# Antibody interface changes against a HigA family antidote

Target, an addiction module HigA family antidote from Pseudomonadota: MRNTKRRPVTVGEMLVTEFLEPMNIEISELAEAMGVHRNTLSRIAHDKGTLTAPMAIKLAAALGNTPEFWLNIQHAVELWDVRHRAYEQEAKNVRRVKPHELPLKQA

Starting antibody Fv: VH: QVQLVQSGAEVKKPGASVKVSCKASGYTFTNRPTNWMRQAPGQGLEWMGWISPKDGGTTYADKFQGRVTFTLDTSISTAYMELSRLRSDDTAVYYCARGLGEGDSGIASKWGQGTLVTVSS VL: DVVMTQSPLSLPVTLGQPASISCRSSQSLVDDGGFNWLHWYLQKPGQSPQLLIYLVSYRFWGVPDRFSGSGSGTDFTLKISRVEAEDVGVYYCMQSDDDSNTFGQGTKLEIK

Predicted complex (target, then binder):
Amino acid sequence: MRNTKRRPVTVGEMLVTEFLEPMNIEISELAEAMGVHRNTLSRIAHDKGTLTAPMAIKLAAALGNTPEFWLNIQHAVELWDVRHRAYEQEAKNVRRVKPHELPLKQA
Amino acid sequence: QVQLVQSGAEVKKPGASVKVSCKASGYTFTNRPTNWMRQAPGQGLEWMGWISPKDGGTTYADKFQGRVTFTLDTSISTAYMELSRLRSDDTAVYYCARGLGEGDSGIASKWGQGTLVTVSS
Amino acid sequence: DVVMTQSPLSLPVTLGQPASISCRSSQSLVDDGGFNWLHWYLQKPGQSPQLLIYLVSYRFWGVPDRFSGSGSGTDFTLKISRVEAEDVGVYYCMQSDDDSNTFGQGTKLEIK
């Protein structure tokens, strides 16, 4: 198992560095196209808020890709952050459940 | 538009040095490491290392340690790769590339056009 | 040092048919966060390489959904569900680590 300090790219990083900058589009312009408040999009671009599924749909529609593209990026970063911030200790105290056999019932 | 524009082709003799420039535009140069790769004619890609503009930190692939130097001139958004004591098997197209995202992800997302360096006796 | 081995090295494919490229690493690429740092690039004829897929299965933007990646540990696969003429070129897998990146030898995909 490798120990790496490299973090997966975030939603905000992807949005800014691979879409807004290359396209020369400002946050306010994208927010208007999406029909959302500028502050909501700004929080996403700065990794200060969670990307919801409705917001991912709007973002994908405006940029010409899929909601899954954005949600997958967020999921990867969230899992990485939890595992690297010692939050895996929380799983150490979690009991794995097992299925029960259903009692045999008379028809 | 994100662009990485490299200096032109060079012809060198064995034992000389070459310095390839890579001028960046369309992104915040000071937030992104620059990677360097090369590709000998008809061969595959080879990673040479990277340089971080945040602290000037460098990592060189073992094969090139001691022969390659990466530098930056942040005032003109330009990265440089200098390879010394050239040999004929250093003949290759040399590429610079910007990493994905703002940190050092190790993933090159945008590449320069390449610079052919020919080393001939 | 991590050695990346691709197979096949030459892959002639009929238009519209699937293609599959294998990449093996000499060491596990899984990190302590559960991610495999394995990426795929395409170099079309006369062009610089372009990123296709990062972290095994994450398609970079603009990459058609006919491209997919899978695998873990030491074994990874790039699949193209239906090859198009624009898919011609050399495919490289690459591992990335804090101090070292390594490319595979490349797989040349051609239309036969």
């Amino acid at each position: 198992m490798r120990n790496t300090k490299r973090r997966p790219v975030t939603v905000g990083e992807m949005l800014v560095t691979e879409f807004l900058e290359p396209m020369n589009i400002e946050i306010s312009e994208l927010a208007e196209a999406m029909g959302v408040h500028r502050n909501t999009l700004s929080r996403i671009a700065h990794d200060k808020g969670t990307l919801t599924a409705p917001m991912a749909i709007k973002l994908a529609a405006a940029l010409g890709n899929t909601p899954e593209f954005w949600l997958n990026i967020q999921h990867a970063v969230e899992l990485w952050d939890v595992r690297h911030r010692a939050y895996e200790q929380e799983a150490k105290n979690v009991r794995r459940v097992k299925p029960h056999e259903l009692p045999l019932k008379q028809a | 538009q994100v662009q990485l524009v490299q200096s032109g082709a060079e012809v060198k003799k064995p034992g000389a040095s070459v310095k390839v420039s890579c001028k960046a535009s369309g992104y915040t140069f000071t937030n992104r490491p620059t990677n360097w790769m090369r590709q000998a004619p008809g061969q595959g890609l080879e990673w040479m290392g990277w340089i971080s503009p945040k602290d000037g930190g460098t990592t060189y692939a073992d094969k090139f340690q001691g022969r390659v130097t990466f530098t930056l001139d942040t005032s003109i958004s330009t990265a440089y790769m200098e390879l010394s004591r050239l040999r004929s098997d250093d003949t290759a197209v040399y590429y610079c590339a910007r990493g994905l995202g703002e940190g050092d992800s190790g993933i090159a997302s945008k590449w320069g056009q390449g610079t052919l360096v020919t080393v001939s006796s | 040092d991590v050695v990346m081995t691709q197979s096949p090295l030459s892959l002639p494919v009929t238009l519209g048919q699937p293609a599959s490229i294998s990449c093996r690493s000499s060491q596990s690429l899984v990190d302590d966060g559960g991610f495999n740092w394995l990426h795929w690039y395409l170099q079309k004829p006369g062009q610089s390489p372009q990123l296709l897929i990062y972290l095994v299965s994450y398609r970079f933007w603009g990459v058609p959904d006919r491209f997919s990646g899978s695998g873990s540990g030491t074994d990874f696969t790039l699949k193209i569900s239906r090859v198009e003429a624009e898919d011609v070129g050399v495919y490289y897998c690459m591992q990335s680590d804090d101090d070292s990146n390594t490319f595979g030898q490349g797989t040349k995909l051609e239309i036969k």

The site comprised the target's basic N-terminal loop (Met1 to Val9), an acidic helical stretch (Glu13 to Pro22) and a helical face from Phe69 to Tyr87. Antibody residues carry H: or L: for the heavy or light chain, and target residues have no prefix. Numbering is sequential along each chain.

All structures and binding effects described here were computed, not measured. Changes were made in groups, so individual contributions could only be inferred.

## Trial 1

With H:G99E, L:L29G and L:G34R, computed binding went down from the starting design. The original residues only grazed Glu18, Arg2 and Arg83, respectively. L:Arg34 may have repelled Arg83, but the variant gave no reliable pose to confirm this.

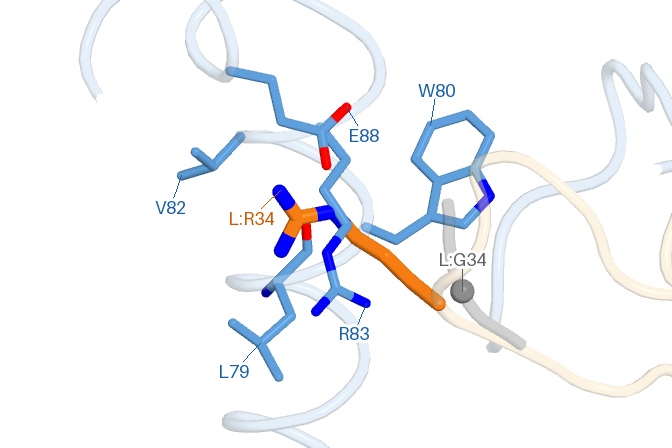
L:G34R overlaid on the earlier pose near Trp80 and Arg83, with the old side chain gray, the new one orange and target residues blue. Dashes in these pictures mark polar contacts in a single prediction; the discussion ignores those that don't recur across predictions.

## Trial 2

H:R98H, L:D31N and L:D98W sent computed binding down sharply. H:Arg98 had formed a salt bridge with Glu18, L:Asp31 had rested against Arg2 and Thr4, and L:Asp98 had hydrogen-bonded along Thr4 to Arg6. The new pose was uncertain, but disrupting these polar anchors was a plausible cause.

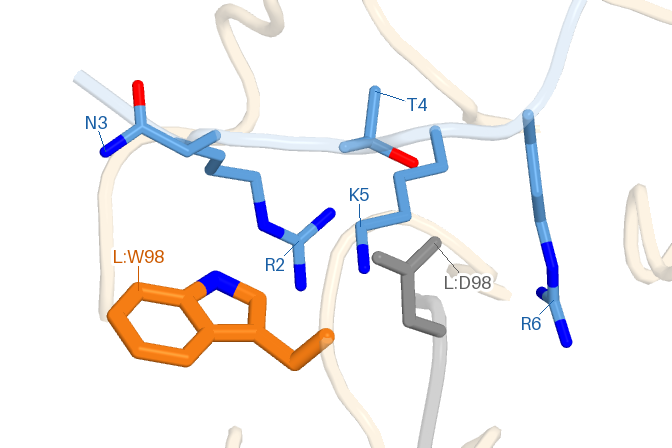
L:D98W overlaid on the earlier pose beside Arg2 to Arg6.

## Trial 3

After H:R32S, L:D31E and L:Y54W, computed binding went down. Serine could not reproduce the salt bridge from H:Arg32 to Glu21, and the larger light-chain residues may have fitted poorly near Thr4 and Val9. No dependable pose emerged.

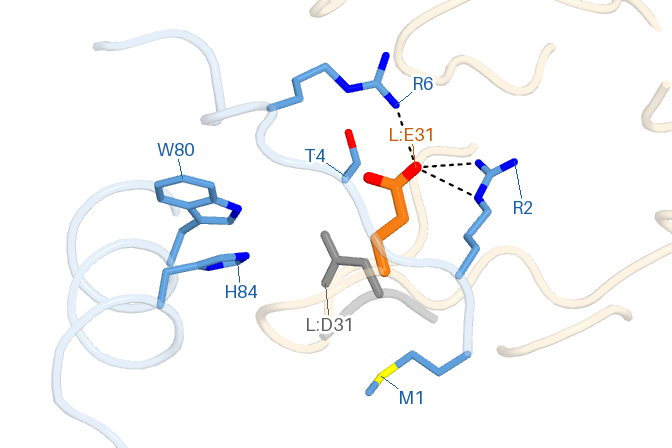
L:D31E with Arg2, Thr4 and Trp80.

## Trial 4

H:E102K, L:Y58M and L:S96V took computed binding up, and this variant became the current lead. In CDR-H3, H:Glu102 had sat near the like-charged Glu13; lysine removed that likely repulsion and lay against Thr17. L:Met58 kept the contact with Asn72 and exchanged Ala76 for Ile73. L:Val96 retained a backbone hydrogen bond to Arg2 and added packing against Arg6.

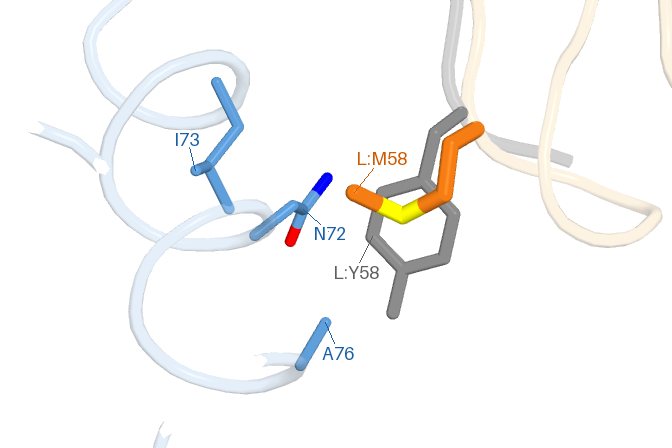
L:Y58M with Asn72, Ile73 and Ala76.

## Trial 5

H:R32Y, H:S105Y and L:M58Y drove computed binding far down from the current lead. They removed the charge paired with Glu21, added bulk near Arg6 and Val9, and restored tyrosine beside Asn72. Without a trustworthy pose, the cause remained unclear.

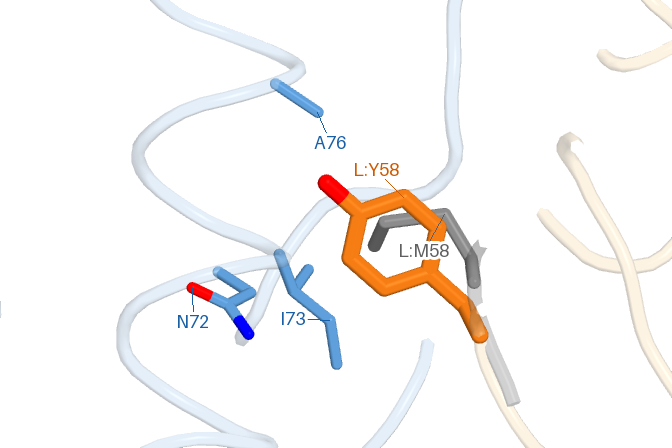
L:M58Y with Asn72, Ile73 and Ala76.

## Trial 6

With H:G26H, L:F35Y and L:V96W, computed binding went down. H:His26 stayed peripheral. L:Tyr35 gained a hydrogen bond to the Ala76 backbone but lost phenylalanine's contacts with Pro8 and Leu79, while L:Trp96 lost the backbone bond to Arg2. The new polar contact may not have repaid the lost packing.

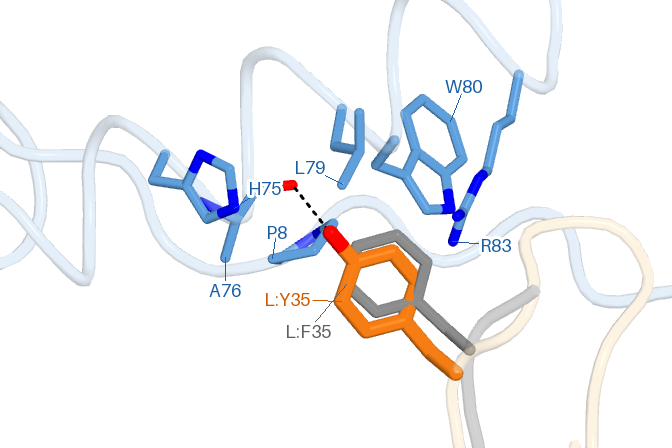
L:F35Y with Pro8, Ala76, Leu79 and Trp80.

## Trial 7

L:Y54R, L:R59K and L:V96T brought computed binding down steeply. Threonine, valine-sized but polar, kept the backbone bond to Arg2 yet lost the packing against Arg6. The other two positions stayed marginal, although L:Arg54 placed a possibly costly charge near the nonpolar Val9, Met14 and Ile73.

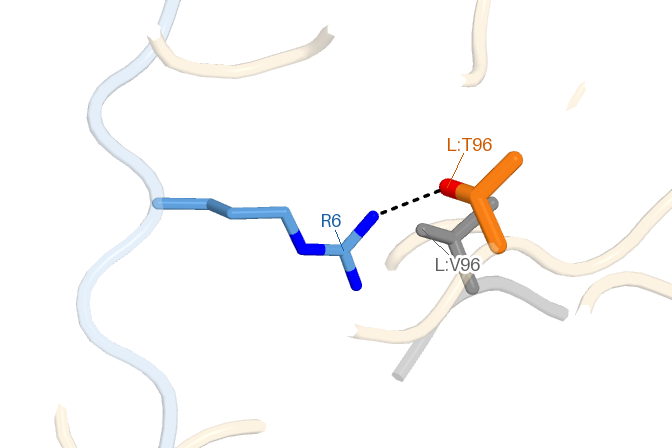
L:V96T beside Arg6.

## Trial 8

Following H:G103R, H:D104M and L:D98E, computed binding went down by a wide margin. Both aspartates had formed salt bridges with Arg6, and neither replacement did, even the still-acidic glutamate. H:Arg103 paired with Glu13 but approached the like-charged Arg7. The hold on the basic loop probably suffered.

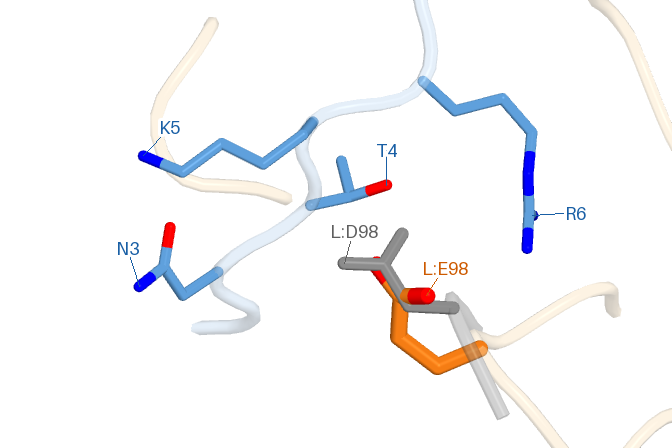
L:D98E beside Asn3 to Arg6.

## Trial 9

L:G33A, L:G34E and L:N101F moved computed binding up, and all three were carried forward. In CDR-L1, L:Ala33 traded a backbone bond to Arg83 for packing against Trp80, and L:Glu34 formed a salt bridge with Arg83. L:Phe101 lay against Arg6, which asparagine had only brushed. Added packing and complementary charge may both have helped.

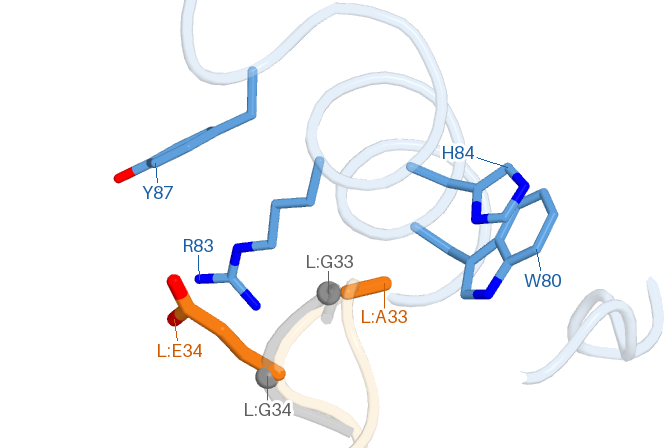
L:G33A and L:G34E with Trp80, Arg83 and His84.

## Trial 10

H:D104N, L:D32S and L:R59K left computed binding about level and were not kept. H:Asn104 replaced the Arg6 salt bridge with hydrogen bonds, apparently an adequate substitute. L:Ser32 preserved the backbone pairing with Arg2, and L:Lys59, like the arginine before it, scarcely reached Phe69.

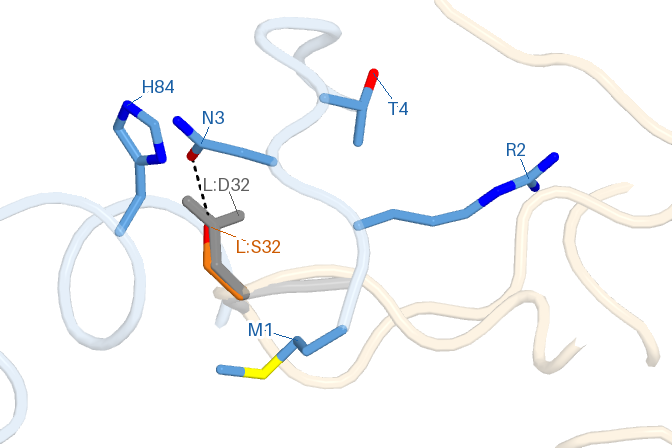
L:D32S with Arg2, Asn3 and His84.

## Trial 11

With H:G101S, H:D104N and L:M58L, computed binding was essentially unchanged, and the current lead stood. H:Ser101 gained packing against Glu13, and H:Asn104 again hydrogen-bonded to Arg6. L:Leu58 lost methionine's close fit against Asn72 and Ile73, so gains and losses may have cancelled.

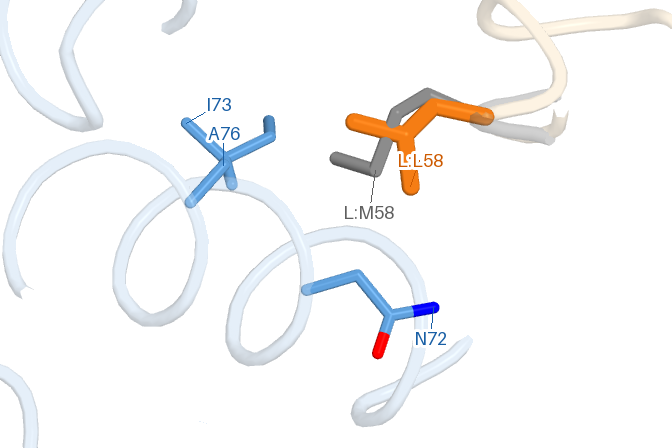
L:M58L with Asn72, Ile73 and Ala76.

## Trial 12

H:R98G, L:A33P and L:F35A pushed computed binding far down. They removed the arginine paired with Glu18 and the ring nestled among Pro8, Ala76, Leu79 and Trp80. Proline may also have strained CDR-L1, though the variant could not be placed reliably.

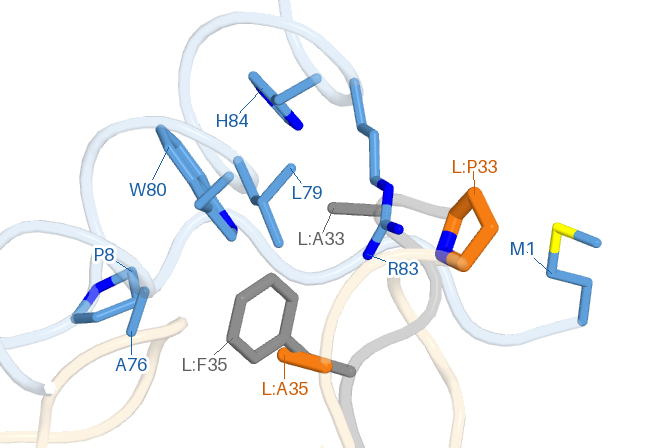
L:F35A and L:A33P overlaid on the earlier pose near Pro8, Leu79 and Trp80.

## Trial 13

After H:D104N, L:V96S and L:F101D, computed binding went down. L:Ser96 and L:Asp101 replaced packing against Arg6 with a hydrogen bond and a salt bridge. Since H:D104N had twice appeared in neutral variants, the result suggested that these light-chain positions served Arg6 better with nonpolar surfaces.

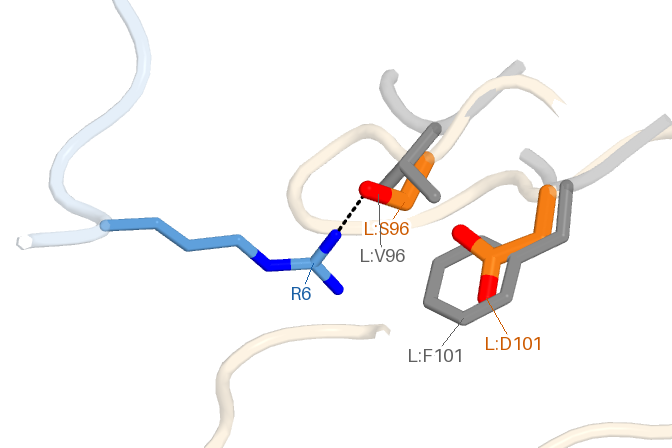
L:V96S and L:F101D beside Arg6.

## Trial 14

With H:R32Y, L:D32S and L:D97L, computed binding went up, making this variant the current lead. H:Tyr32 gave up the Glu21 salt bridge but both packed against and hydrogen-bonded to Thr17 and Glu21. L:Ser32 added a hydrogen bond to Asn3, and L:Leu97 exchanged contacts with Arg2 and Arg6 for Thr4. H:Leu100 also gained contact with Glu13 and Thr17. H:R32Y and L:D32S had appeared earlier without a gain, so the accompanying changes probably mattered.

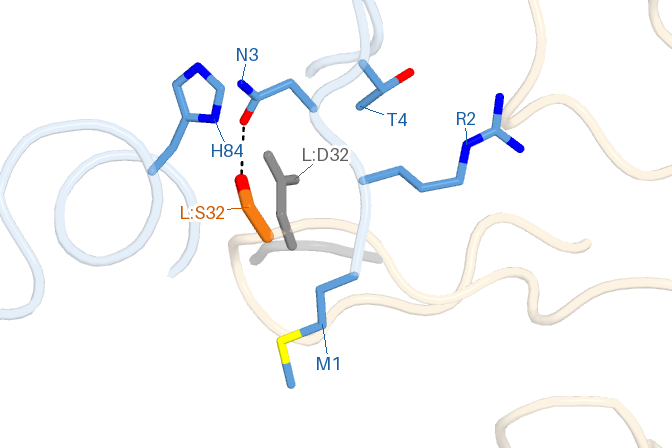
L:D32S with Arg2, Asn3 and Thr4.

## Trial 15

H:T28Y, H:R98Q and L:D99W sent computed binding down heavily. The hydrogen bond from H:Thr28 to Glu21 and the salt bridge from H:Arg98 to Glu18 both vanished, while L:Trp99 hardly met the target. H:Lys110 paired with Glu18 instead, apparently without making up the loss.

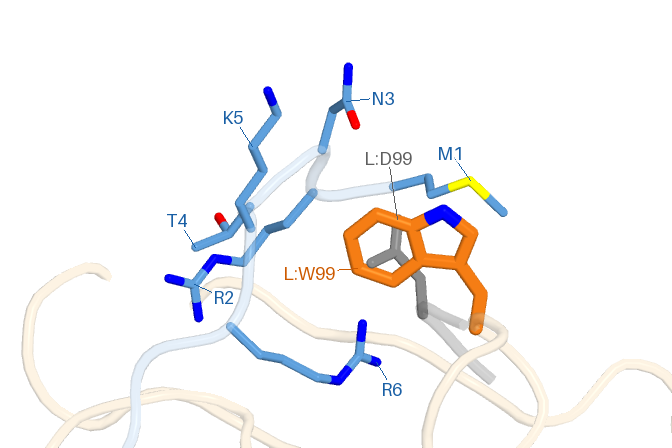
L:D99W near Thr4, Lys5 and Arg6.

## Trial 16

Under H:T28Y, H:G106E and L:S32M, computed binding went down sharply. H:Tyr28 touched Glu21 without threonine's hydrogen bond, and H:Glu106 pressed against Arg6. L:Met32 abandoned the bonds to Arg2 and Asn3 for packing against Lys5 and Tyr87. The added bulk may have disturbed the fit, since H:Leu100 also lost contacts.

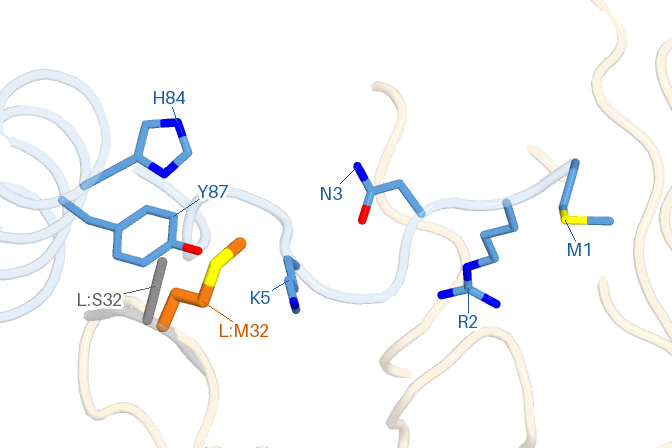
L:S32M with Arg2, Asn3, Lys5 and Tyr87.

## Trial 17

H:L100Q, L:W37E and L:W61M took computed binding far down. H:Leu100 had covered Val9 and the acidic helix, L:Trp37 had lain along Arg6 to Pro8, and L:Trp61 had met Glu18, Phe19 and Phe69. Smaller or more polar replacements probably eroded this packing, although the new pose was unresolved.

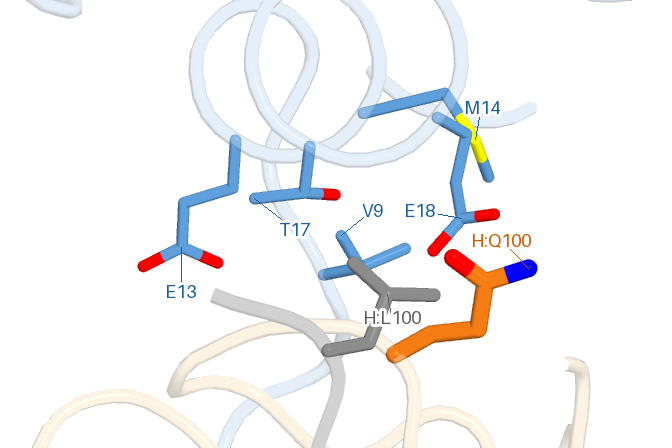
H:L100Q with Val9, Met14, Thr17 and Glu18.

## Overall best design

The best design came from trial 14 and carried the changes of trials 4, 9 and 14. Its computed binding was far above that of the start, and its interface was confidently predicted.

Final sequence: VH: QVQLVQSGAEVKKPGASVKVSCKASGYTFTNYPTNWMRQAPGQGLEWMGWISPKDGGTTYADKFQGRVTFTLDTSISTAYMELSRLRSDDTAVYYCARGLGKGDSGIASKWGQGTLVTVSS VL: DVVMTQSPLSLPVTLGQPASISCRSSQSLVDSAEFNWLHWYLQKPGQSPQLLIYLVSMRFWGVPDRFSGSGSGTDFTLKISRVEAEDVGVYYCMQVLDDSFTFGQGTKLEIK

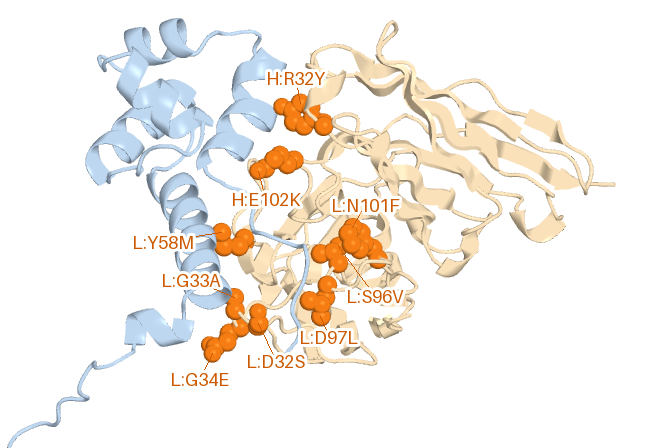
The final complex, with the target pale blue, the binder pale orange and side chains that differ from the start as orange spheres.

## What the predictions favored

Along the acidic helix, the predictions favored H:Arg98 opposite Glu18, hydrogen bonds from H:Thr28 and H:Tyr32 to Glu21, and lysine over glutamate at H:102. Hydrophobic packing came from H:Leu100 and the aromatic L:Phe35, L:Trp37, L:Phe60 and L:Trp61.

At the basic loop, they favored nonpolar L:Val96 and L:Phe101 against Arg6, L:Leu97 against Thr4, aspartate at L:98, and small polar residues at L:32 and H:104. Near Trp80 and Arg83, a small L:Ala33 and an acidic L:Glu34 suited the modelled surface.

The changes to avoid, each seen only in combination, were replacing H:Arg98 or L:Phe35, making L:96 or L:101 polar, putting arginine at L:34, adding bulk at H:28 or L:32, and stripping away the hydrophobic anchors.